# Binder replacements against a nucleotidyl transferase domain

The target is a polymerase nucleotidyl transferase domain-containing protein from Actinomycetes.

Target sequence: MTMTVEGRDARVRLDAHAQGIDEVFRRYGAVNPRLFGSVACGEATSENDIDVLVDLVPGQGNDLLRIAGLTGELGGLLGCRVDVVTASILRHGIAETALADAVPL

Starting minibinder sequence: PGYEFLGKIEFPFSTLYIYRNKKGNIVLVKINEYALSVQIVEDDLSSGNQVVADDEDELEEILEKVLNQ

This is the structural model for those sequences.
């Protein structure tokens, strides 16, 4: 599959900030980060956010607050629109597809 | 009403709503394209039982129950 220019630009931006992204994930107890959605399948447009799927280490605070913190910090770090989710908060029909299509960050 | 809307945090593609239910617990509601999730913040700051809605009608039903506890 040929990726869009926007899809390649998103991956380049992620790679350029890999160390900072890892520090944010570590601070919030986020592991196994993956991309999903349009960026993961190479169909991103300039209107799309970067959709990130993570697992959260249990017992380190409220999951939705951690997700909100991740969303804000990654958005600020990358200078673009970011959405963070876990498999457990996804609607049933979406969770299966997202997990199947997700690619490692 | 016995519950209170405390505020929201808005991101470009998602919103986190914050309430206090009748018992005084904080209730968090995340809404975006992929998720309609409700959690109660427990006394030990853990996520309480998380409930996922499949659509807005189900979300409204869940919120009615959770906020009036």
């Amino acid at each position: 599959m040929t990726m869009t220019v926007e899809g390649r630009d998103a991956r380049v931006r992620l790679d350029a900030h890999a160390q900072g992204i890892d520090e944010v994930f570590r601070r919030y107890g986020a592991v196994n980060p993956r991309l999903f959605g349009s960026v993961a399948c190479g169909e991103a447009t300039s209107e799309n956010d970067i959709d990130v799927l993570v697992d959260l280490v249990p017992g380190q605070g409220n999951d939705l607050l951690r997700i909100a913190g991740l969303t804000g910090e990654l958005g600020g770090l990358l200078g673009c629109r970011v959405d963070v989710v876990t498999a457990s908060i996804l609607r049933h029909g979406i969770a299966e597809t997202a997990l199947a299509d997700a690619v490692p960050l | 009403p016995g519950y209170e809307f405390l505020g929201k945090i808005e991101f470009p593609f998602s919103t986190l709503y914050i309430y206090r239910n009748k018992k005084g617990n904080i209730v968090l509601v995340k809404i975006n394209e992929y998720a309609l999730s409700v959690q109660i913040v427990e006394d030990d700051l853990s996520s309480g039982n998380q409930v996922v809605a499949d659509d807005e009608d189900e979300l409204e039903e869940i919120l009615e129950k959770v906020l009036n506890q």

Every structure and every effect on binding described here is a computational prediction, with nothing measured experimentally.

## The binder's fourth and fifth strands and adjoining loops

What happens when the starting binder receives the loop replacement L45N? Computed binding is essentially unchanged, so the start remains the working design. Binder Leu45 shares a backbone hydrogen bond with target Asn62, whereas asparagine finds no lasting partner. A few contacts elsewhere disappear too, perhaps offset by a new hydrogen bond from the backbone of binder Glu33 to target Arg91.

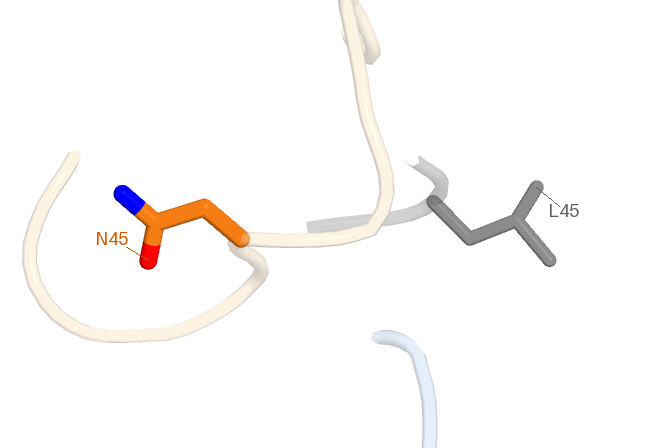
L45N, with the old binder laid onto the new pose, the old side chain gray and the new orange; target residues, blue elsewhere, are too distant to appear. Only one of the repeated predictions is pictured each time, with dashes for its possible hydrogen bonds; a bond that most other predictions lack is treated as absent in the text.

How does V41R, on the fourth strand, fare? Computed binding goes down. Binder Val41 only grazes target Asn62, yet with a long, charged arginine there, the binder cannot be placed reliably. So faint a contact does not explain the loss.

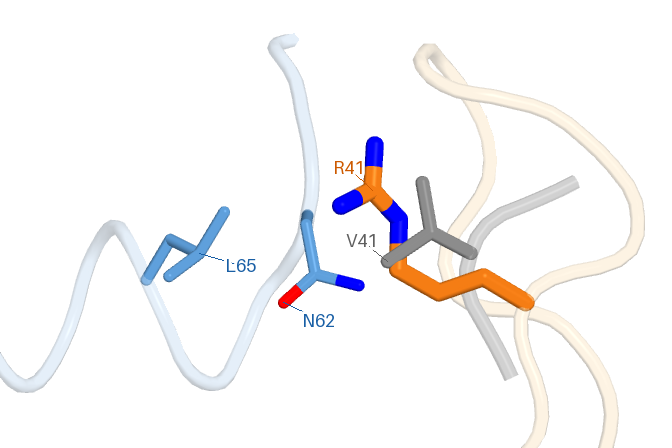
V41R beside target Asn62 and Leu65.

What about pairing I40E, on the same strand, with the loop replacement D54L? The pair lowers computed binding and leaves the pose uncertain. Binder Ile40 hardly reaches target Asn62, while binder Asp54 hydrogen-bonds to target Arg91 through its backbone. Leucine could in principle keep that bond, and neither replacement can be blamed alone.

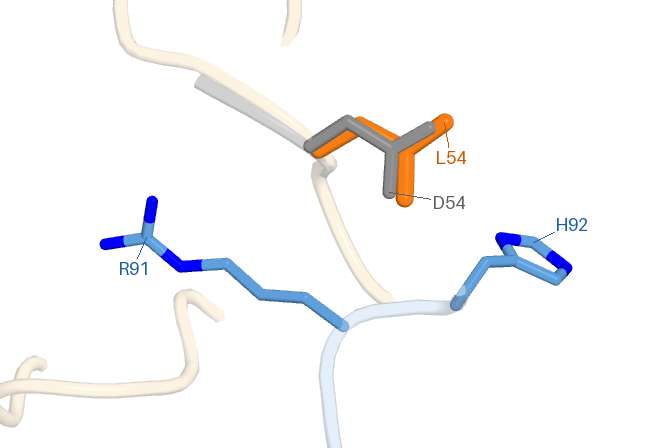
D54L near target Arg91 and His92, with the candidate laid onto the earlier pose.

Which way does Q39I, also on the fourth strand, move computed binding? It goes down. Binder Gln39 hydrogen-bonds to target Asn62 and rests against target Leu64. Isoleucine has no amide, so losing the hydrogen bond is a plausible cause, although the candidate yields no dependable structure to check.

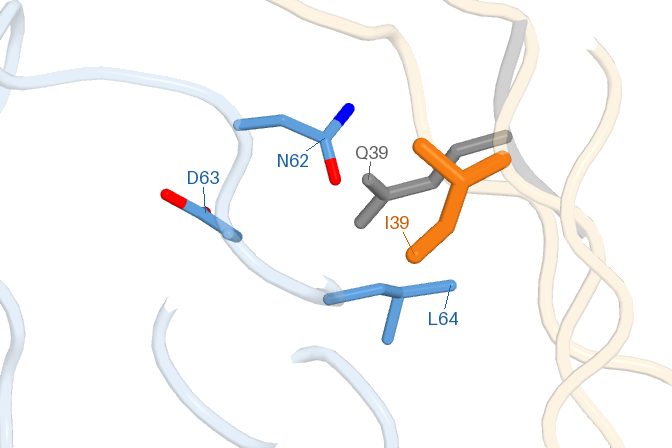
Q39I near target Asn62, Asp63 and Leu64, with the candidate laid onto the earlier pose.

What follows from V52R on the fifth strand? Computed binding falls, and the working design is still the start. Binder Val52 makes a nonpolar contact with target Ile89. Arginine brings length and charge that probably suit this spot poorly, though its placement is uncertain.

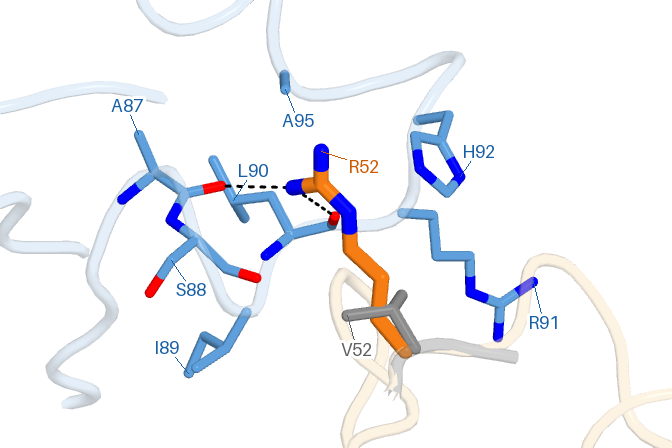
V52R among target Ser88, Ile89, Arg91 and His92.

## Around target Asp49, Ile89 and Arg91

Suppose the loop replacement F13S comes with Q50M on the fifth strand: what is the result? Computed binding goes up, and both enter the working design. Binder Phe13 lies against target Asp49 and Arg81; serine keeps the Asp49 contact and hydrogen-bonds to the backbone of target Val82. At binder position 50, a hydrogen bond to the backbone of target Ser88 gives way to methionine packing against target Leu64 and Ile89.

Elsewhere, the backbone of binder Glu33 gains a bond to target Arg91, and binder Ser37 switches from touching target Ile89 to hydrogen-bonding with its backbone. Each replacement seems to match its surroundings, one polar and one nonpolar, but their contributions cannot be separated.

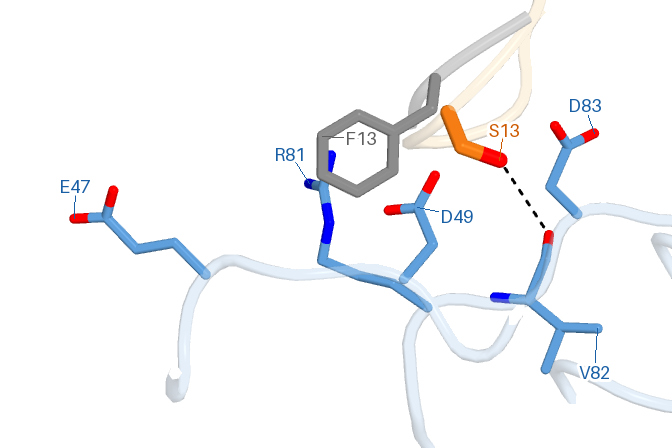
F13S beside target Asp49, Arg81 and Val82.

How does the fourth strand respond to A35W? Computed binding drops sharply. Binder Ala35 sets a lone methyl group against target Ile89. With tryptophan, no trustworthy pose emerges, suggesting that the chains approach too closely here to admit an indole ring.

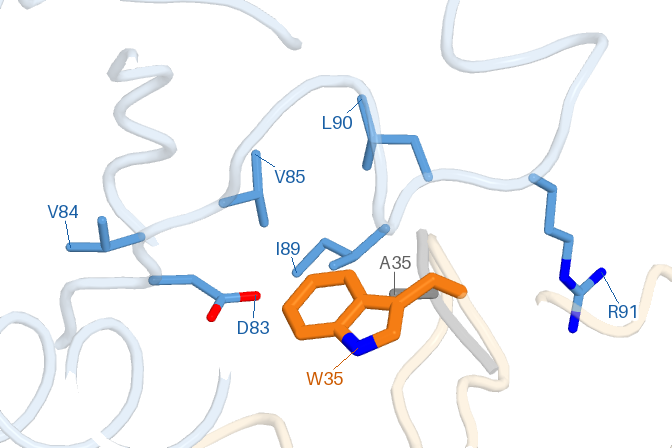
A35W among target Val85, Ile89, Leu90 and Arg91.

What do the loop replacements L45V and D54L do together? They send computed binding far down, with no well-defined complex. In the working design, binder Leu45 bonds backbone to backbone with target Asn62. Binder Asp54 bonds to target Arg91, and now also touches target His92 and bonds to its backbone. D54L has appeared in two unfavorable pairs, which casts suspicion on it without isolating its effect.

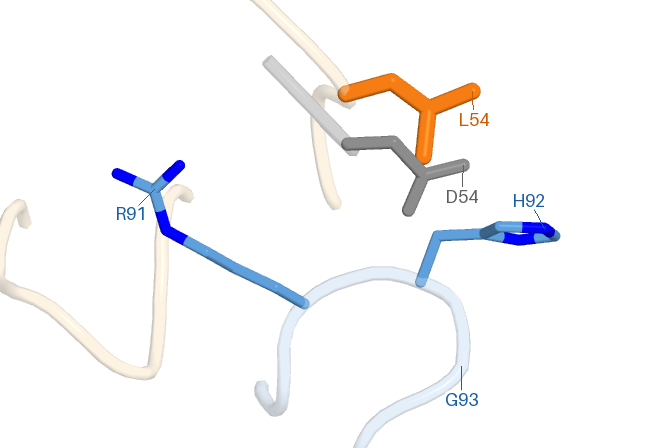
D54L beside target Arg91, His92 and Gly93.

## The binder's first strand and the following loop

What is the effect of F11R on the first strand? Computed binding goes down. Binder Phe11 covers Ala68, Thr71 and Gly72 on a target helix, and arginine keeps only the latter two. These small residues probably offer a shallow surface better served by a flat, nonpolar ring than by a flexible, charged chain.

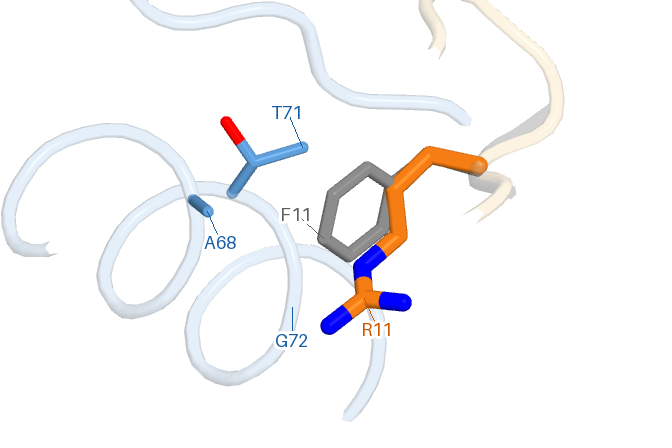
F11R facing target Ala68, Thr71 and Gly72.

In the following loop, how does S13Y compare with the working design? It lowers computed binding. Tyrosine gives up serine's hydrogen bond to target Val82, but bonds to target Arg81 and the backbone of target Glu47 while still touching Asp49. Extra contacts are evidently no guarantee; fitting a bulky ring among these charged residues may carry a cost.

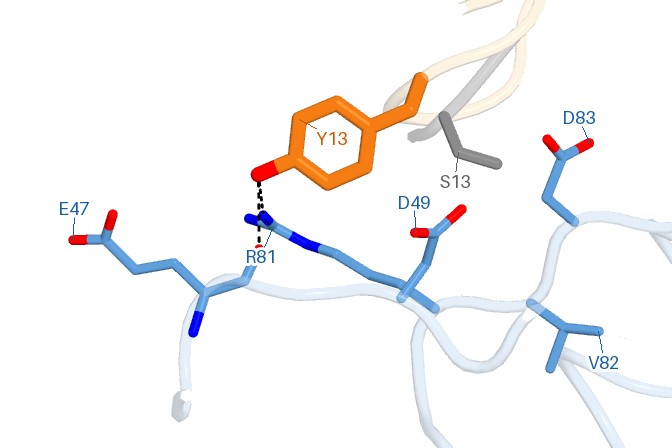
S13Y among target Glu47, Asp49, Arg81 and Val82.

And S13N at the same position? Computed binding holds about level, and binder Ser13 stays. Asparagine merely brushes target Asp49, Arg81, Val82 and Asp83, while binder Asn32 and Val52 gain packing against target Asp83 and His92, respectively. The Val82 bond therefore looks dispensable, which makes size the likelier trouble with tyrosine.

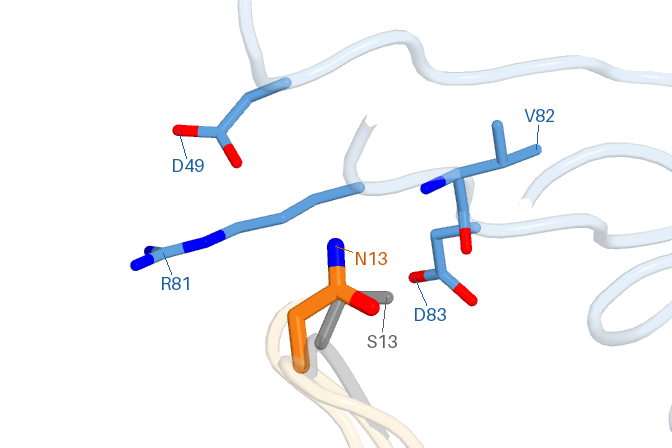
S13N near target Asp49, Arg81, Val82 and Asp83.

## The surface around target Leu64 and Ile89

What does V52A do on the fifth strand? Computed binding declines. Alanine still reaches target Ile89, as binder Val52 does, and binder Ser37 regains its packing there. The smaller side chain presumably buries less nonpolar surface, so a contact can survive while contributing less.

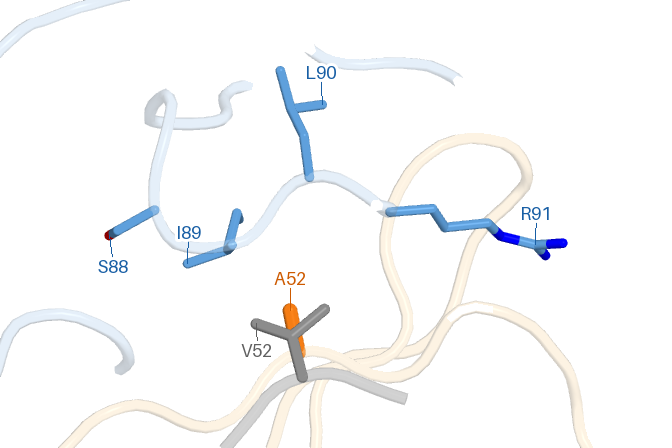
V52A beside target Ser88, Ile89, Leu90 and Arg91.

Where does V52P leave computed binding? It goes down, so valine is retained. Proline also touches target Ile89, and binder Ser47 gains a hydrogen bond to the backbone of target Gly61. However, proline lacks a backbone NH and fits poorly in most strands, which may outweigh those contacts.

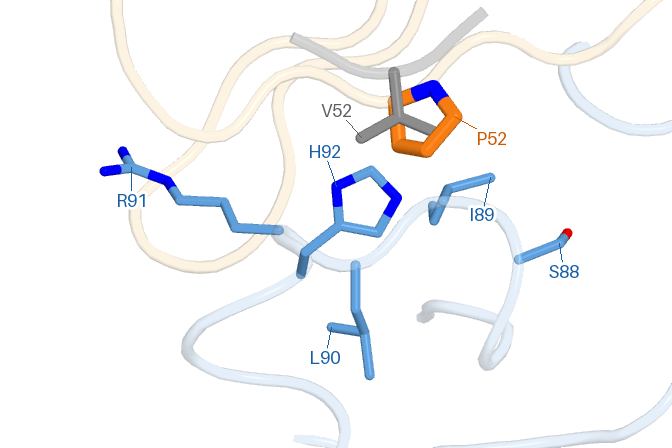
V52P beside target Ile89, Arg91 and His92.

How does a candidate with S37V, on the fourth strand, perform? Computed binding goes up, and the replacement is carried forward. Binder Ser37 hydrogen-bonds to the backbone of target Ile89, whereas valine nestles against both target Leu64 and Ile89. Binder Asn32 also gains packing against target Asp83. Bridging the nonpolar side chains with a branched, strand-favoring residue appears to be worth more than the hydrogen bond.

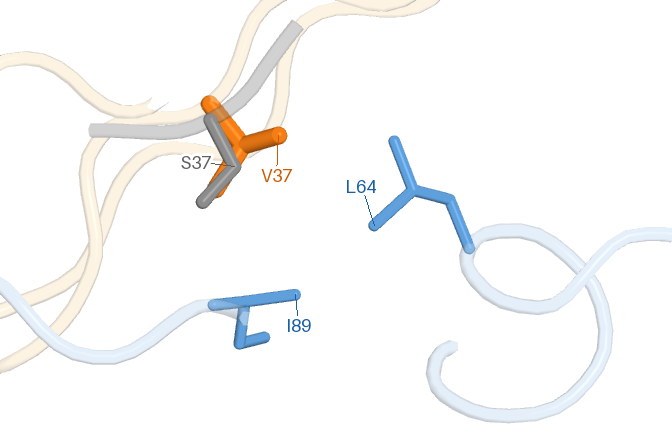
S37V facing target Leu64 and Ile89.

What if L28R, on the third strand, accompanies V37L? Computed binding falls steeply, and the binder's position becomes uncertain. Binder Leu28 sits against target Leu64 and Leu65, and binder Val37 against target Leu64 and Ile89. Arginine may push charge into this greasy patch, or leucine may crowd the space that valine fills. Either or both could be responsible.

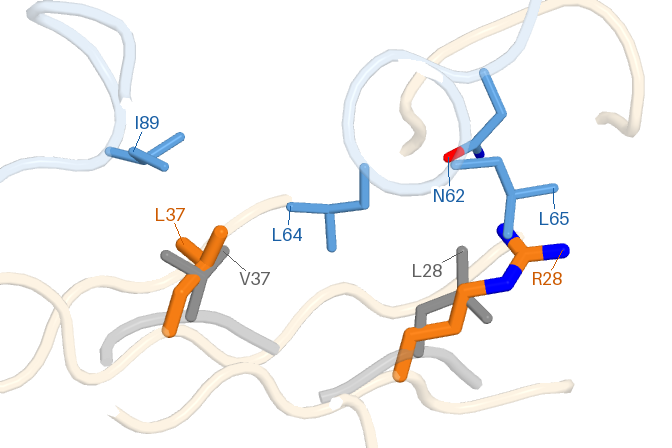
L28R and V37L near target Asn62, Leu64, Leu65 and Ile89.

What comes of combining L36V, on the fourth strand, with the loop replacement S47Y? There is a large drop in computed binding. Binder Leu36 leans on target Arg91, which the shorter valine scarcely reaches. Binder Ser47 touches target Asp63, while tyrosine has no consistent partner. A backbone bond to target Arg91 also shifts from binder Glu33 to Asn32. Both replaced sites lose contact, so neither can be singled out.

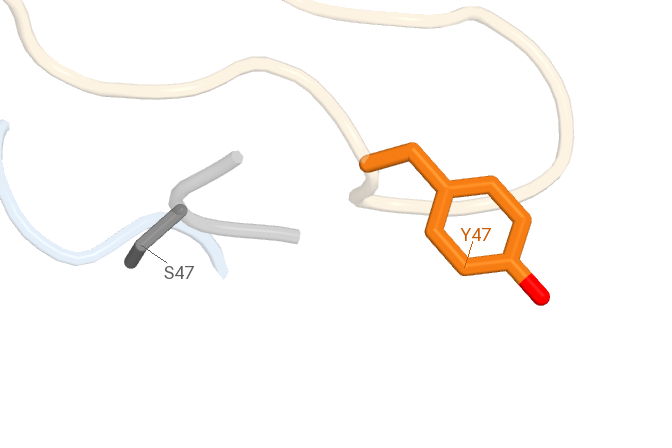
S47Y, with the old binder laid onto the new pose and no target residue near enough to draw.

## The face around target Asp83 and its flanks

How does the loop replacement Y34W turn out? Computed binding barely moves, and the working design keeps tyrosine. Tryptophan preserves the packing against target Phe36, Asp51 and Ile94, the hydrogen bond to Asp51 and the backbone bond with target Arg91, and adds contact with target Gly37. Either aromatic hydrogen-bond donor seems to serve.

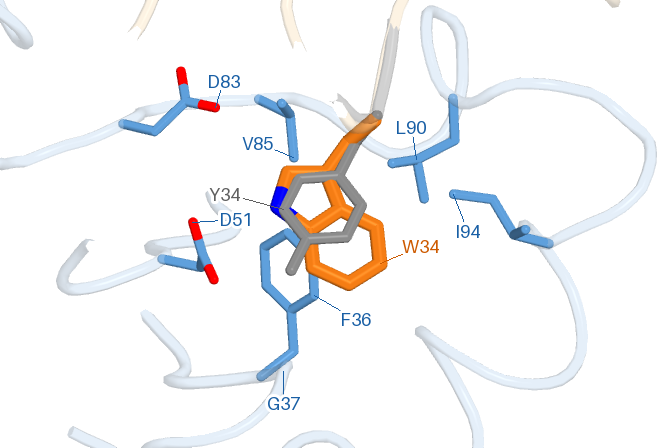
Y34W among target Phe36, Gly37, Asp51 and Ile94.

What does N32S, on the third strand, bring? Computed binding goes up by a wide margin, making this candidate the working design. Binder Asn32 both hydrogen-bonds to target Asp83 and presses against it; serine keeps just the bond. Binder Lys30 gains a hydrogen bond to the backbone of target Val84, although binder Tyr34 loses its bond to target Asp51 and binder Met50 leaves target Ile89. The shorter side chain may let the chains settle together more comfortably, but the contacts alone do not explain so large a gain.

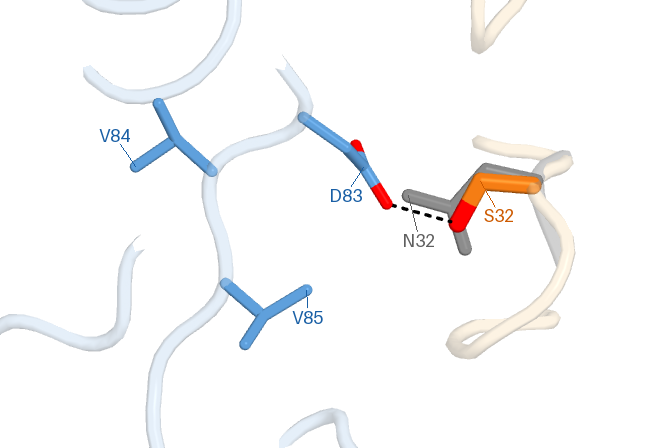
N32S beside target Asp83, Val84 and Val85.

What happens with F11M on the first strand and D54M in a loop? Computed binding goes down, and neither is kept. Binder Met11 touches target Ala68, Thr71 and Gly72, as phenylalanine does. Binder Met54 retains the backbone bond to target Arg91 but loses aspartate's hydrogen bonds and packing with target His92. Binder Lys30 also loses its bond to target Val84, and binder Glu33 comes near the like-charged target Asp49. Losing the His92 contacts is a plausible cause, though removing the ring may matter too.

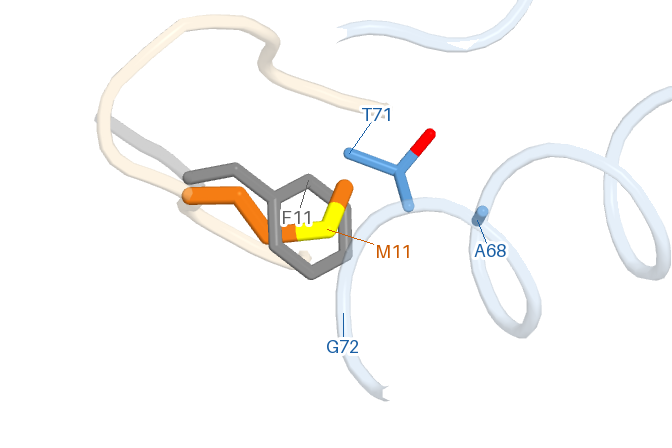
F11M facing target Ala68, Thr71 and Gly72.

## The whole interface

The best design in the series carries F13S, N32S, S37V and Q50M, and its computed binding is far above that of the start.

Its sequence: PGYEFLGKIEFPSSTLYIYRNKKGNIVLVKISEYALVVQIVEDDLSSGNMVVADDEDELEEILEKVLNQ

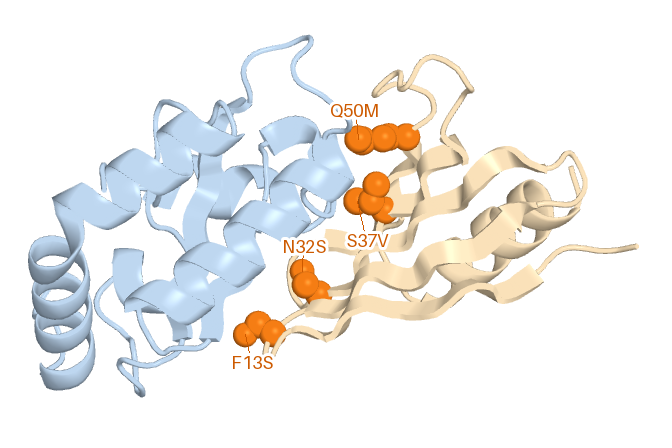
The final complex, with the target pale blue, the binder pale orange and the side chains changed from the start as orange spheres.

The predictions favor nonpolar cover over target Leu64, Leu65 and Ile89, supplied by binder Leu28, Ala35, Val37, Met50 and Val52. Size appears to matter: alanine does far better than tryptophan at binder position 35, and valine is the preferred choice among those tried at 37 and 52. Binder Phe11 adds a flat ring against the target helix at Ala68, Thr71 and Gly72.

At target Asp83, they favor a short hydrogen-bonding side chain, binder Ser32, alongside the salt bridge from binder Lys30. The best design also keeps binder Gln39's amide at target Asn62, binder Leu36 against target Arg91 and binder Asp54 at target His92, although the last two are only ever replaced in pairs. Binder position 34 accepts tyrosine or tryptophan, and position 13 suits a small polar residue.

The predictions disfavor arginine at binder positions 11, 41 and 52, a bulky ring at 13 or 35, isoleucine at 39, and alanine or proline at 52. Across the series, they appear to reward side chains that match the local size and polarity more than ones that simply add contacts.